# Shaping a minibinder for a HicB-like antitoxin domain

Our target, from a Bacillota protein containing a HicB-like antitoxin domain, has this sequence: MDKRMYFAVFEPDDESEGYTVTFPDLPGCITEGDSFEEAAANAREALELHLWGMEQDGDDIPTPSKPESITTPPGAFLVPVEAWMDLVRNEMAQQSVNTMVTMPRWLKEAAQQAGINFSQLLQEVVKERLGILDHR

We start from this 76-residue minibinder: MYRLRISLRDKNGKKEYLIYPADDTDEEVEESVEEAKERYPDKEVVAAILVASEPDEAYRRLIERVKEIMRRYRRR

Computed backbone of the complex, before any changes:
């Protein structure tokens, strides 16, 4: 089983019983929960998605920091989070794959106002170019 | 160049993963989260991941903005 463990920083919210969760070794990986249990479950999912995305992009995956080297804000604490990479890879293989596209902002806004489904349109055009479309 | 990856999950545990390009503006990040909610209105946003090829000061500001957006979509 391909398992990887990173420490998350759980920061309690001032106005609720919830937490904002970040990962010092993976600074763009962000989630939250309305309770500790929810935040912990979401943290695992976020970590798995982030690591899976890094694998897809061919990024170097950072070595996890030791907990004693991690600085936390006042009131925050560390939670070990374990990602099961075999499971997330299998799950993603069974779902439609999202593909990043870029376009000028004016075009994105106009297409959204027209109600264009980018994923659907892209798939239709790709299938047509590959000769997969069924023309009755 | 930044990428925003959004994970959504419905009450049955079915997941969707969306990837949006992003520039260094808070508005584009917020618009991407709103589009994801419009595309899957029956799912909740459970994770947001901001990826940068070369992390810079704008990246740090955008991370804080993503944290604010996630707090706004918090379930209770």
């Amino acid at each position: 089983m391909d398992k990887r463990m990173y420490f998350a920083v759980f920061e309690p919210d001032d106005e609720s019983e919830g937490y904002t969760v970040t990962f010092p070794d993976l600074p763009g990986c962000i989630t939250e929960g309305d309770s500790f249990e929810e935040a912990a479950a979401n943290a695992r999912e976020a970590l798995e998605l982030h690591l899976w995305g890094m694998e897809q992009d061919g990024d170097d995956i950072p070595t996890p920091s030791k907990p004693e080297s991690i600085t936390t804000p006042p009131g925050a604490f560390l939670v070990p989070v374990e990602a099961w990479m075999d499971l997330v890879r299998n799950e993603m293989a069974q779902q439609s794959v999202n593909t990043m596209v870029t376009m000028p902002r004016w075009l994105k806004e106009a297409a959204q106002q027209a109600g264009i489904n980018f994923s659907q349109l892209l798939q239709e055009v790709v299938k047509e170019r590959l000769g997969i479309l069924d023309h009755r | 160049m930044y990428r925003l990856r959004i994970s959504l999950r419905d009450k049955n545990g079915k997941k969707e993963y969306l990837i949006y390009p992003a520039d260094d503006t808070d508005e584009e990040v917020e618009e991407s989260v709103e589009e994801a909610k419009e595309r899957y209105p029956d799912k909740e946003v459970v994770a947001a991941i901001l990826v940068a090829s070369e992390p810079d000061e704008a990246y740090r500001r955008l991370i804080e903005r993503v944290k604010e957006i996630m707090r706004r979509y918090r379930r209770r």

Let's look at the site. The binder's third strand makes backbone hydrogen bonds along target Gly28, Ile30 and Thr31. Its sheet also covers a target helix, where nonpolar Ala46 and Leu49 lie between acidic Glu45 and Asp57, and reaches target Asn98 and Met100. The binder's second helix runs from target Pro27 to an acidic patch formed by Asp13, Glu32 and Asp34.

Every structure and binding effect here is a computational prediction, not a measurement. Each step alters the incumbent, our best binder so far.

## 1. Positions 47 and 48

We begin in the third strand, with serine in place of Ala47 and phenylalanine in place of Ala48. Ala47 rests against target Ala46, while Ala48 pairs its backbone with target Ile30.

The combination is computed to be unfavorable. No reliable pose emerges, so we can only guess that polarity or bulk disturbs the pairing.

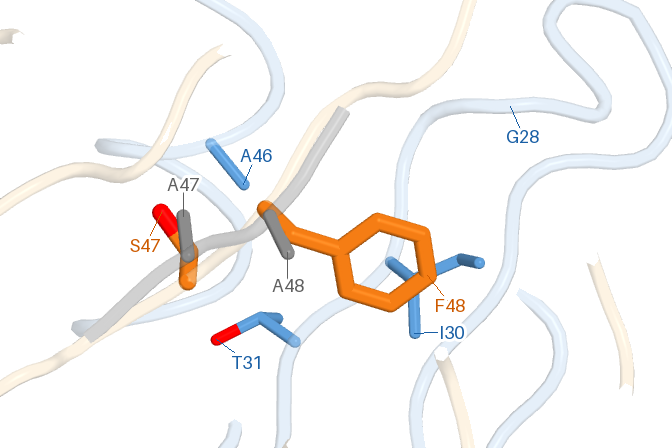
Phe48 and Ser47, laid onto the earlier pose near target Ile30 and Ala46, with old side chains gray, new ones orange and target residues blue. Throughout, dashed lines are the polar contacts of just the one model drawn; the discussion ignores those that don't recur across predictions.

## 2. Position 60

Next comes phenylalanine in place of Arg60, a second-helix residue with no consistent target contact.

This is expected to enhance affinity, and it becomes the incumbent. Phe60 lies against target Pro27, although binder Arg5 loses its hydrogen bond to target Gly53 and binder Pro21 leaves target Met100. An aromatic face probably suits proline's nonpolar ring.

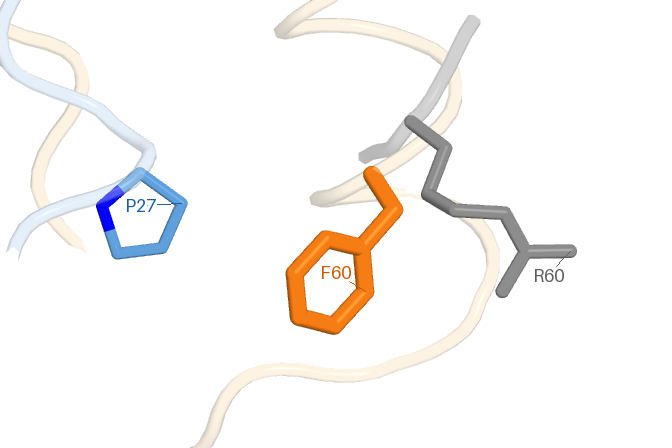
Phenylalanine in place of Arg60, beside target Pro27.

## 3. Position 74

Now put glutamate in place of Arg74, which forms salt bridges from the second helix to target Asp13 and Asp34 and leans on Glu32.

The modelled interface deteriorates. Glu74 still touches target Glu32, but brings negative charge close to it and to Asp34. Attraction has likely become repulsion.

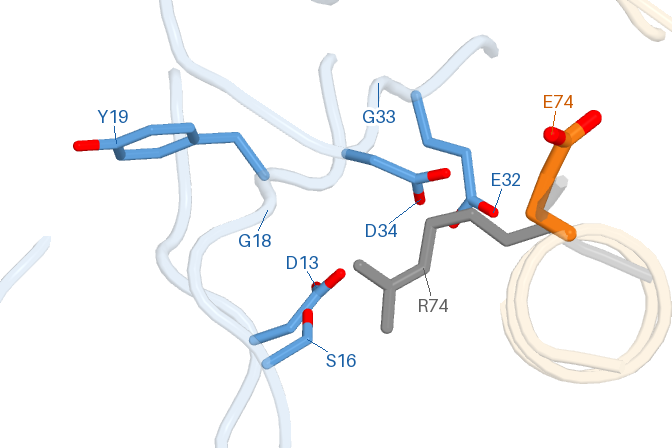
Glutamate in place of Arg74, with target Asp13, Glu32 and Asp34.

## 4. Position 17

On the second strand, we try leucine in place of Tyr17, which contacts target Leu49, Met92 and Gln95.

Predicted binding hardly changes, and the incumbent stays. Leucine retains only target Leu49, which suggests that this nonpolar contact may be enough here.

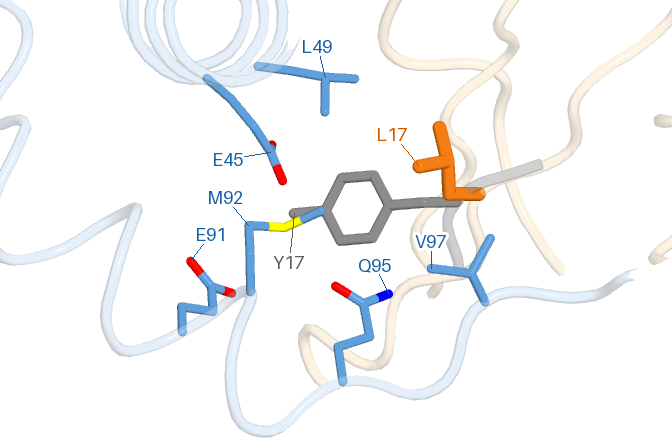
Leucine in place of Tyr17, with target Leu49, Met92 and Gln95.

## 5. Position 67

Consider glutamine in place of Lys67, which lies against target Thr22 and Ile30 from the second helix.

The substitution is predicted to weaken binding. The variant cannot be placed with confidence, but perhaps lysine's long hydrocarbon stem covers that surface better than a shorter amide.

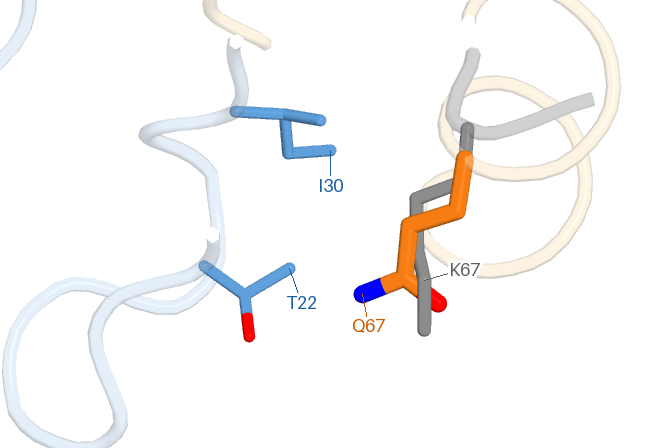
Glutamine in place of Lys67, near target Thr22 and Ile30.

## 6. Positions 46 and 50

Here we have arginine in place of Val46 and glutamine in place of Leu50. The original backbones hydrogen-bond to target Thr31 and Gly28 respectively, and Val46 also touches target Asn42.

Together they are expected to reduce affinity sharply, and the pose is uncertain. Losing nonpolar side chains may unsettle the third strand, though we cannot apportion the blame.

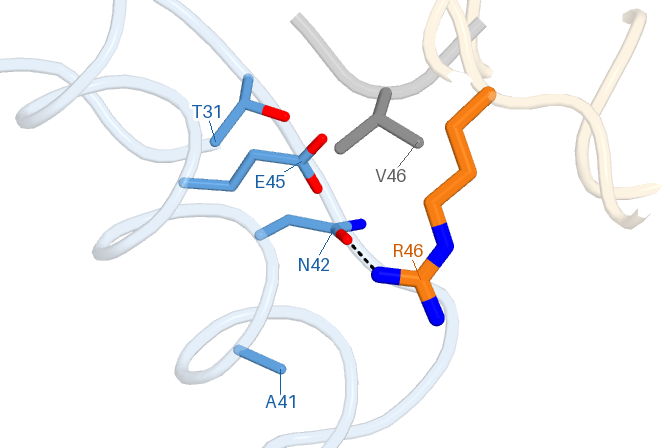
Arginine in place of Val46, near target Thr31 and Asn42.

## 7. Positions 19 and 76

This step puts tryptophan in place of Ile19, on the second strand, and phenylalanine in place of Arg76, at the chain's end. Neither original holds a stable target contact in the incumbent.

The result is computed to be unfavorable. We have no dependable pose, and the contacts offer no explanation.

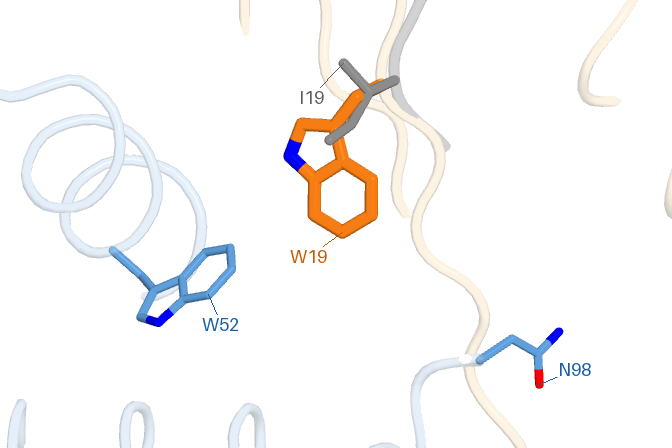
Tryptophan in place of Ile19, near target Trp52 and Asn98.

## 8. Positions 17 and 59

Take valine in place of Tyr17 and serine in place of Tyr59. The first tyrosine touches target Leu49, Met92 and Gln95; the other, on the second helix, hydrogen-bonds to the backbone of target Gly28.

The pair is predicted to weaken binding, with the new contacts unresolved. Serine may be too short to reach that backbone, but valine could also contribute.

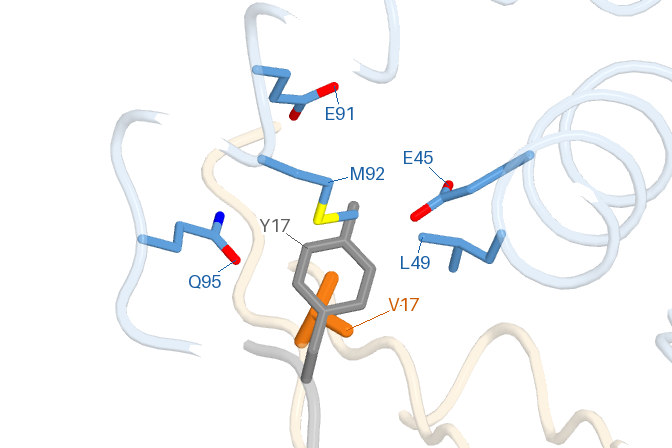
Valine in place of Tyr17, near target Leu49 and Met92.

## 9. Positions 18 and 47

Now we try arginine in place of Leu18, which grazes target Asn98 from the second strand, and proline in place of Ala47, which meets target Ala46.

This is computed to be strongly unfavorable, and no convincing pose appears. Proline lacks a backbone amide hydrogen and may distort the third strand, although its effect is not isolated.

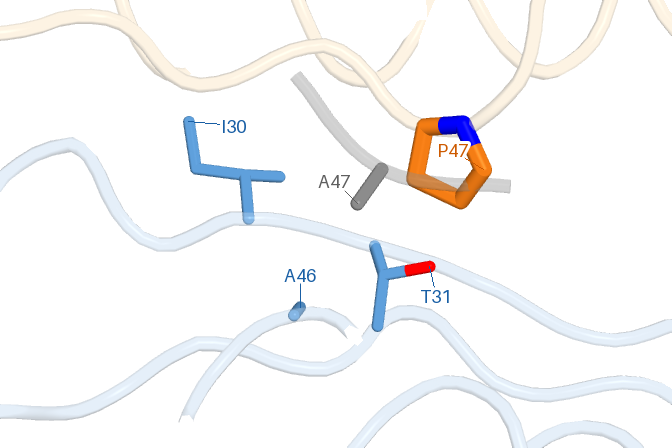
Proline in place of Ala47, near target Ile30, Thr31 and Ala46.

## 10. Positions 5 and 15

Next are isoleucine in place of Arg5 and leucine in place of Lys15, on the first and second strands. Arg5 touches target Gly53 and pairs with Asp57; Lys15 forms salt bridges to target Glu45 and Glu91.

Here the modelled interface deteriorates. Ile5 only brushes the target helix, Leu15 touches target Glu45 without a complementary charge, and binder Arg9 loses its bridge to that glutamate. Lost charge pairing plausibly outweighs new packing, such as binder Ile19 against target Trp52 and Val97.

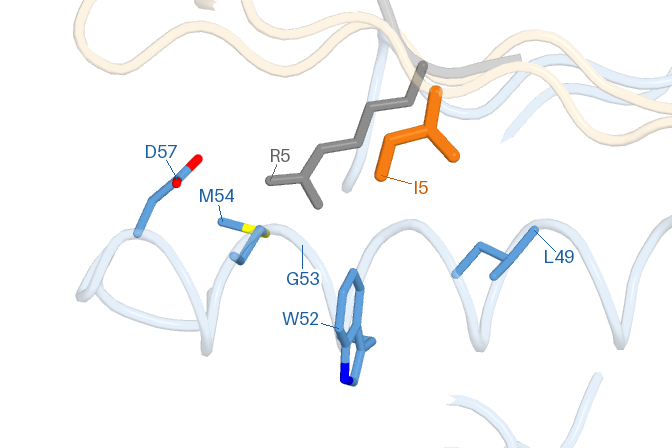
Isoleucine in place of Arg5, with target Leu49, Trp52, Gly53 and Asp57.

## 11. Positions 50 and 74

We combine tyrosine in place of Leu50, the backbone partner of target Gly28, with lysine in place of Arg74, which bridges to target Asp13 and Asp34.

These substitutions are predicted to weaken binding greatly, leaving no trustworthy pose. Since the charge is preserved, we might suspect tyrosine's bulk, the loss of arginine's broad hydrogen-bonding group, or both.

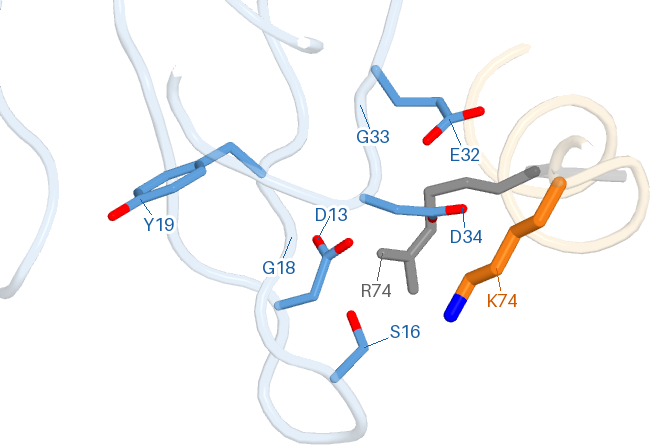
Lysine in place of Arg74, near target Asp13, Glu32 and Asp34.

## 12. Position 5

What about glutamine in place of Arg5, the partner of target Gly53 and Asp57?

Expected affinity is about the same, so we keep the incumbent. Gln5 skims target Leu49, and binder Tyr20 picks up target Met100. The salt bridge from position 5 appears dispensable, hinting that the loss in step 10 has another source.

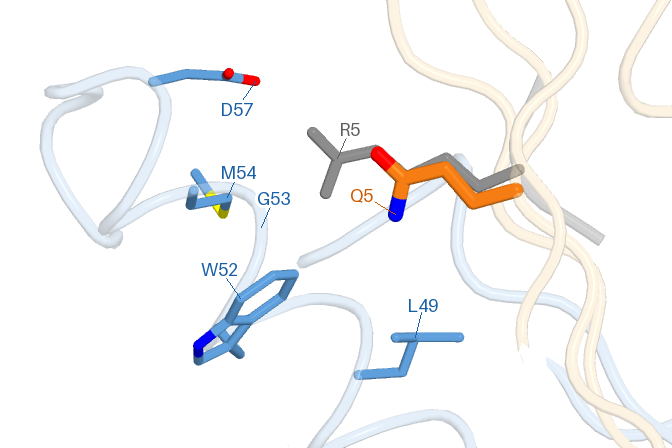
Glutamine in place of Arg5, with target Leu49, Gly53 and Asp57.

## 13. Position 37

In the first helix, we put tyrosine in place of Lys37, which has no lasting contact with the target.

The modelled interface improves greatly, giving us a new incumbent. Tyr37 hydrogen-bonds to target Glu32. Binder Val46 gains target Glu45, binder Ile63 meets target Ile30, and binder Lys67 bridges to target Glu11, while binder Lys15 loses its bridge to target Glu45. The rigid ring may present its hydroxyl well and help the neighboring surfaces settle.

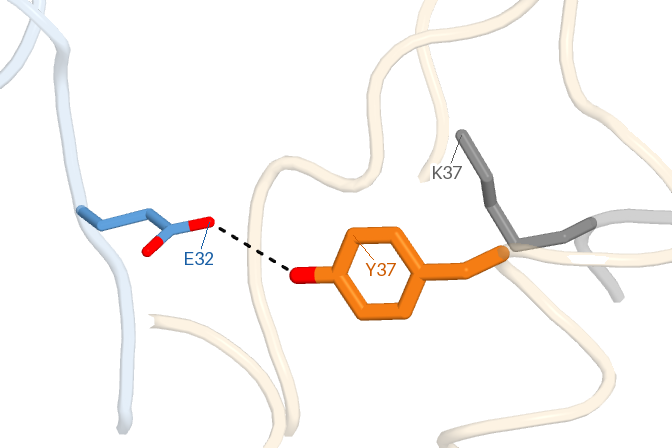
Tyrosine in place of Lys37, beside target Glu32.

## 14. Positions 17 and 49

Now take histidine in place of Tyr17 and glutamine in place of Ile49. Tyr17 contacts target Leu49, Met92 and Val97 and pairs with the Asn98 backbone. Ile49, on the third strand, sits among target Cys29, Ala46, Leu49 and His50.

The combination is expected to reduce affinity. His17 keeps only target Leu49, and Gln49 only target His50. Thinner packing at either position could be responsible.

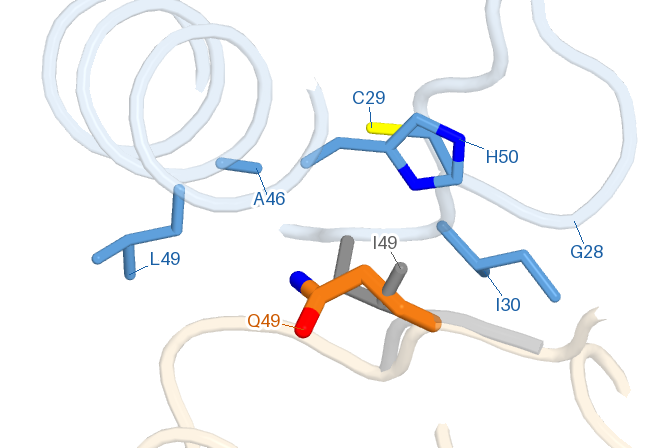
Glutamine in place of Ile49, with target Cys29, Ala46, Leu49 and His50.

## 15. Positions 3 and 20

Here we put proline in place of Arg3 and phenylalanine in place of Tyr20. Arg3 bridges from the first strand to target Asp57, and Tyr20, on the second, rests on target Met100.

The modelled interface deteriorates markedly. Phe20 preserves its contact, whereas Pro3 makes no steady one. A lost salt bridge or distorted strand seems likely, though neither substitution is tested alone.

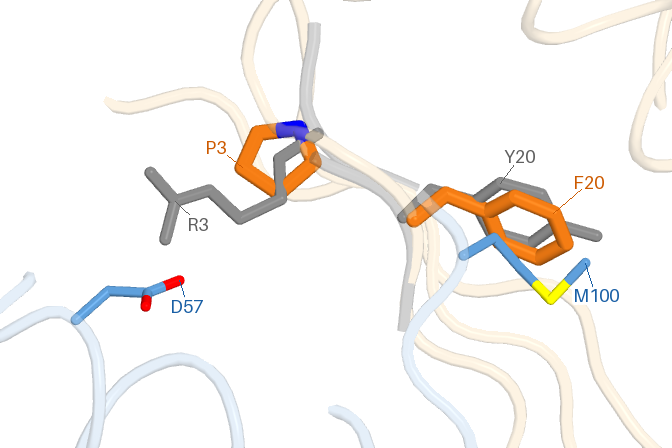
Proline in place of Arg3 and phenylalanine in place of Tyr20, with target Asp57 and Met100.

## 16. Positions 7 and 48

We try leucine in place of Ser7, which hydrogen-bonds from the first strand to target Glu45, and valine in place of Ala48, the backbone partner of target Ile30.

This pair is predicted to strengthen binding, and both carry forward. Leu7 lightly touches target Glu45 and Leu49, and Val48 keeps the backbone pairing. Binder Lys15 regains its bridge to target Glu45, and binder Tyr17 again meets target Gln95. Leucine's bulk or valine's preference for strands may firm up the sheet.

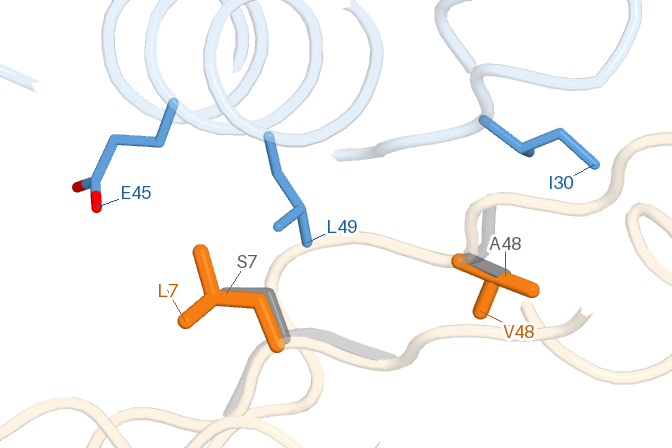
Valine in place of Ala48 and leucine in place of Ser7, with target Ile30, Glu45 and Leu49.

## 17. Positions 49 and 71

Consider serine in place of Ile49 and histidine in place of Arg71. Ile49 contacts target Cys29, Leu49 and His50; Arg71, on the second helix, just grazes target Asp13, Thr20 and Glu32.

The variant is computed to be favorable and becomes the incumbent. Ser49 keeps target Leu49 and His50 and hydrogen-bonds to the latter, while His71 settles against target Asp13. Binder Glu35 gains a bridge to target Lys108, although bridges to target Asp59 and Glu11 disappear. The new hydrogen bond may repay the lost bulk, but the credit cannot be separated.

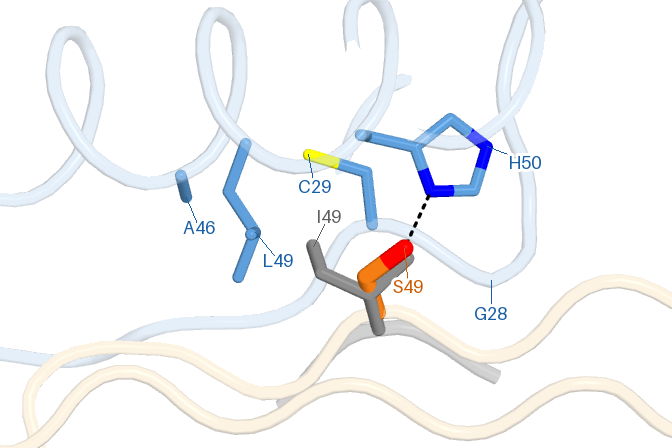
Serine in place of Ile49, with target Cys29, Leu49 and His50.

## 18. Position 75

We put asparagine in place of Arg75, which forms a salt bridge from the second helix to target Glu15.

The computed effect is roughly neutral, and the incumbent stands. Asn75 has no regular target partner, while binder Pro21 gains target Met100. This peripheral bridge probably adds little.

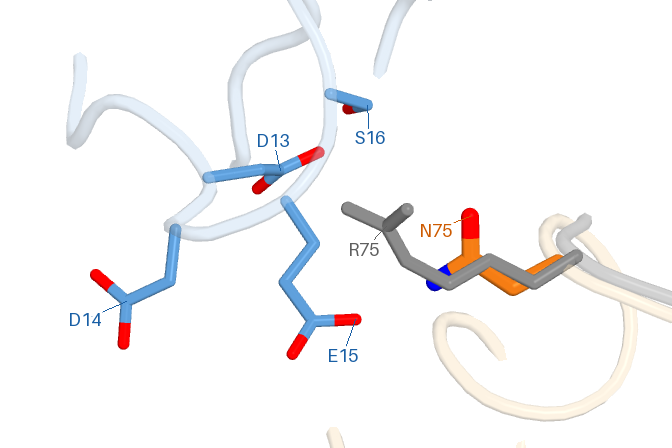
Asparagine in place of Arg75, near target Glu15.

## What this target wants

The best design carries Leu7, Tyr37, Val48, Ser49, Phe60 and His71, and is predicted to bind far better than the start: MYRLRILLRDKNGKKEYLIYPADDTDEEVEESVEEAYERYPDKEVVAVSLVASEPDEAYFRLIERVKEIMHRYRRR

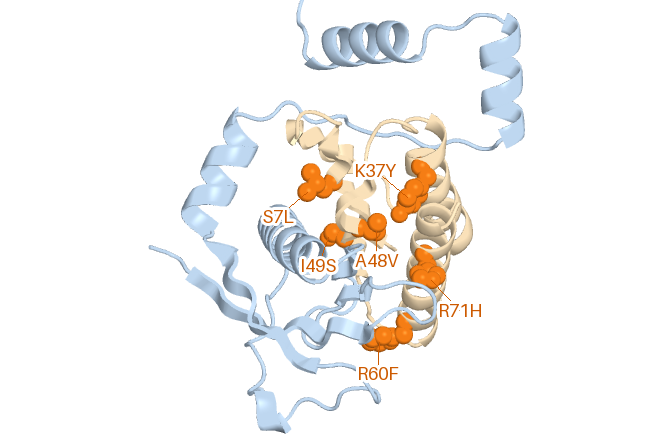
The final complex, with the target pale blue, the binder pale orange and side chains that differ from the start as orange spheres.

The predictions favor intact strand pairing, with binder positions 46 to 50 along target Gly28 to Thr31, and positions 17 and 19 along target Asn98 and Met100. The favored third strand has valines at 46 and 48, alanine at 47 and leucine at 50, with room for a small hydrogen-bonding residue at 49.

Around these strands, they favor an aromatic ring at 60 for target Pro27, tyrosine retained at 59, a long lysine at 67 over target Ile30, and a sizeable hydrophobic group at 17. Tyrosine at 37 brings the largest predicted gain, although its hydrogen bond is absent from the final model's contacts.

Toward the target's acids, the models support keeping Arg74 and, less certainly, Arg3 and Lys15; the charges at 5 and 75 look optional. They argue against an acid at 74 and, from paired substitutions only, against prolines in the strands or replacing Leu50.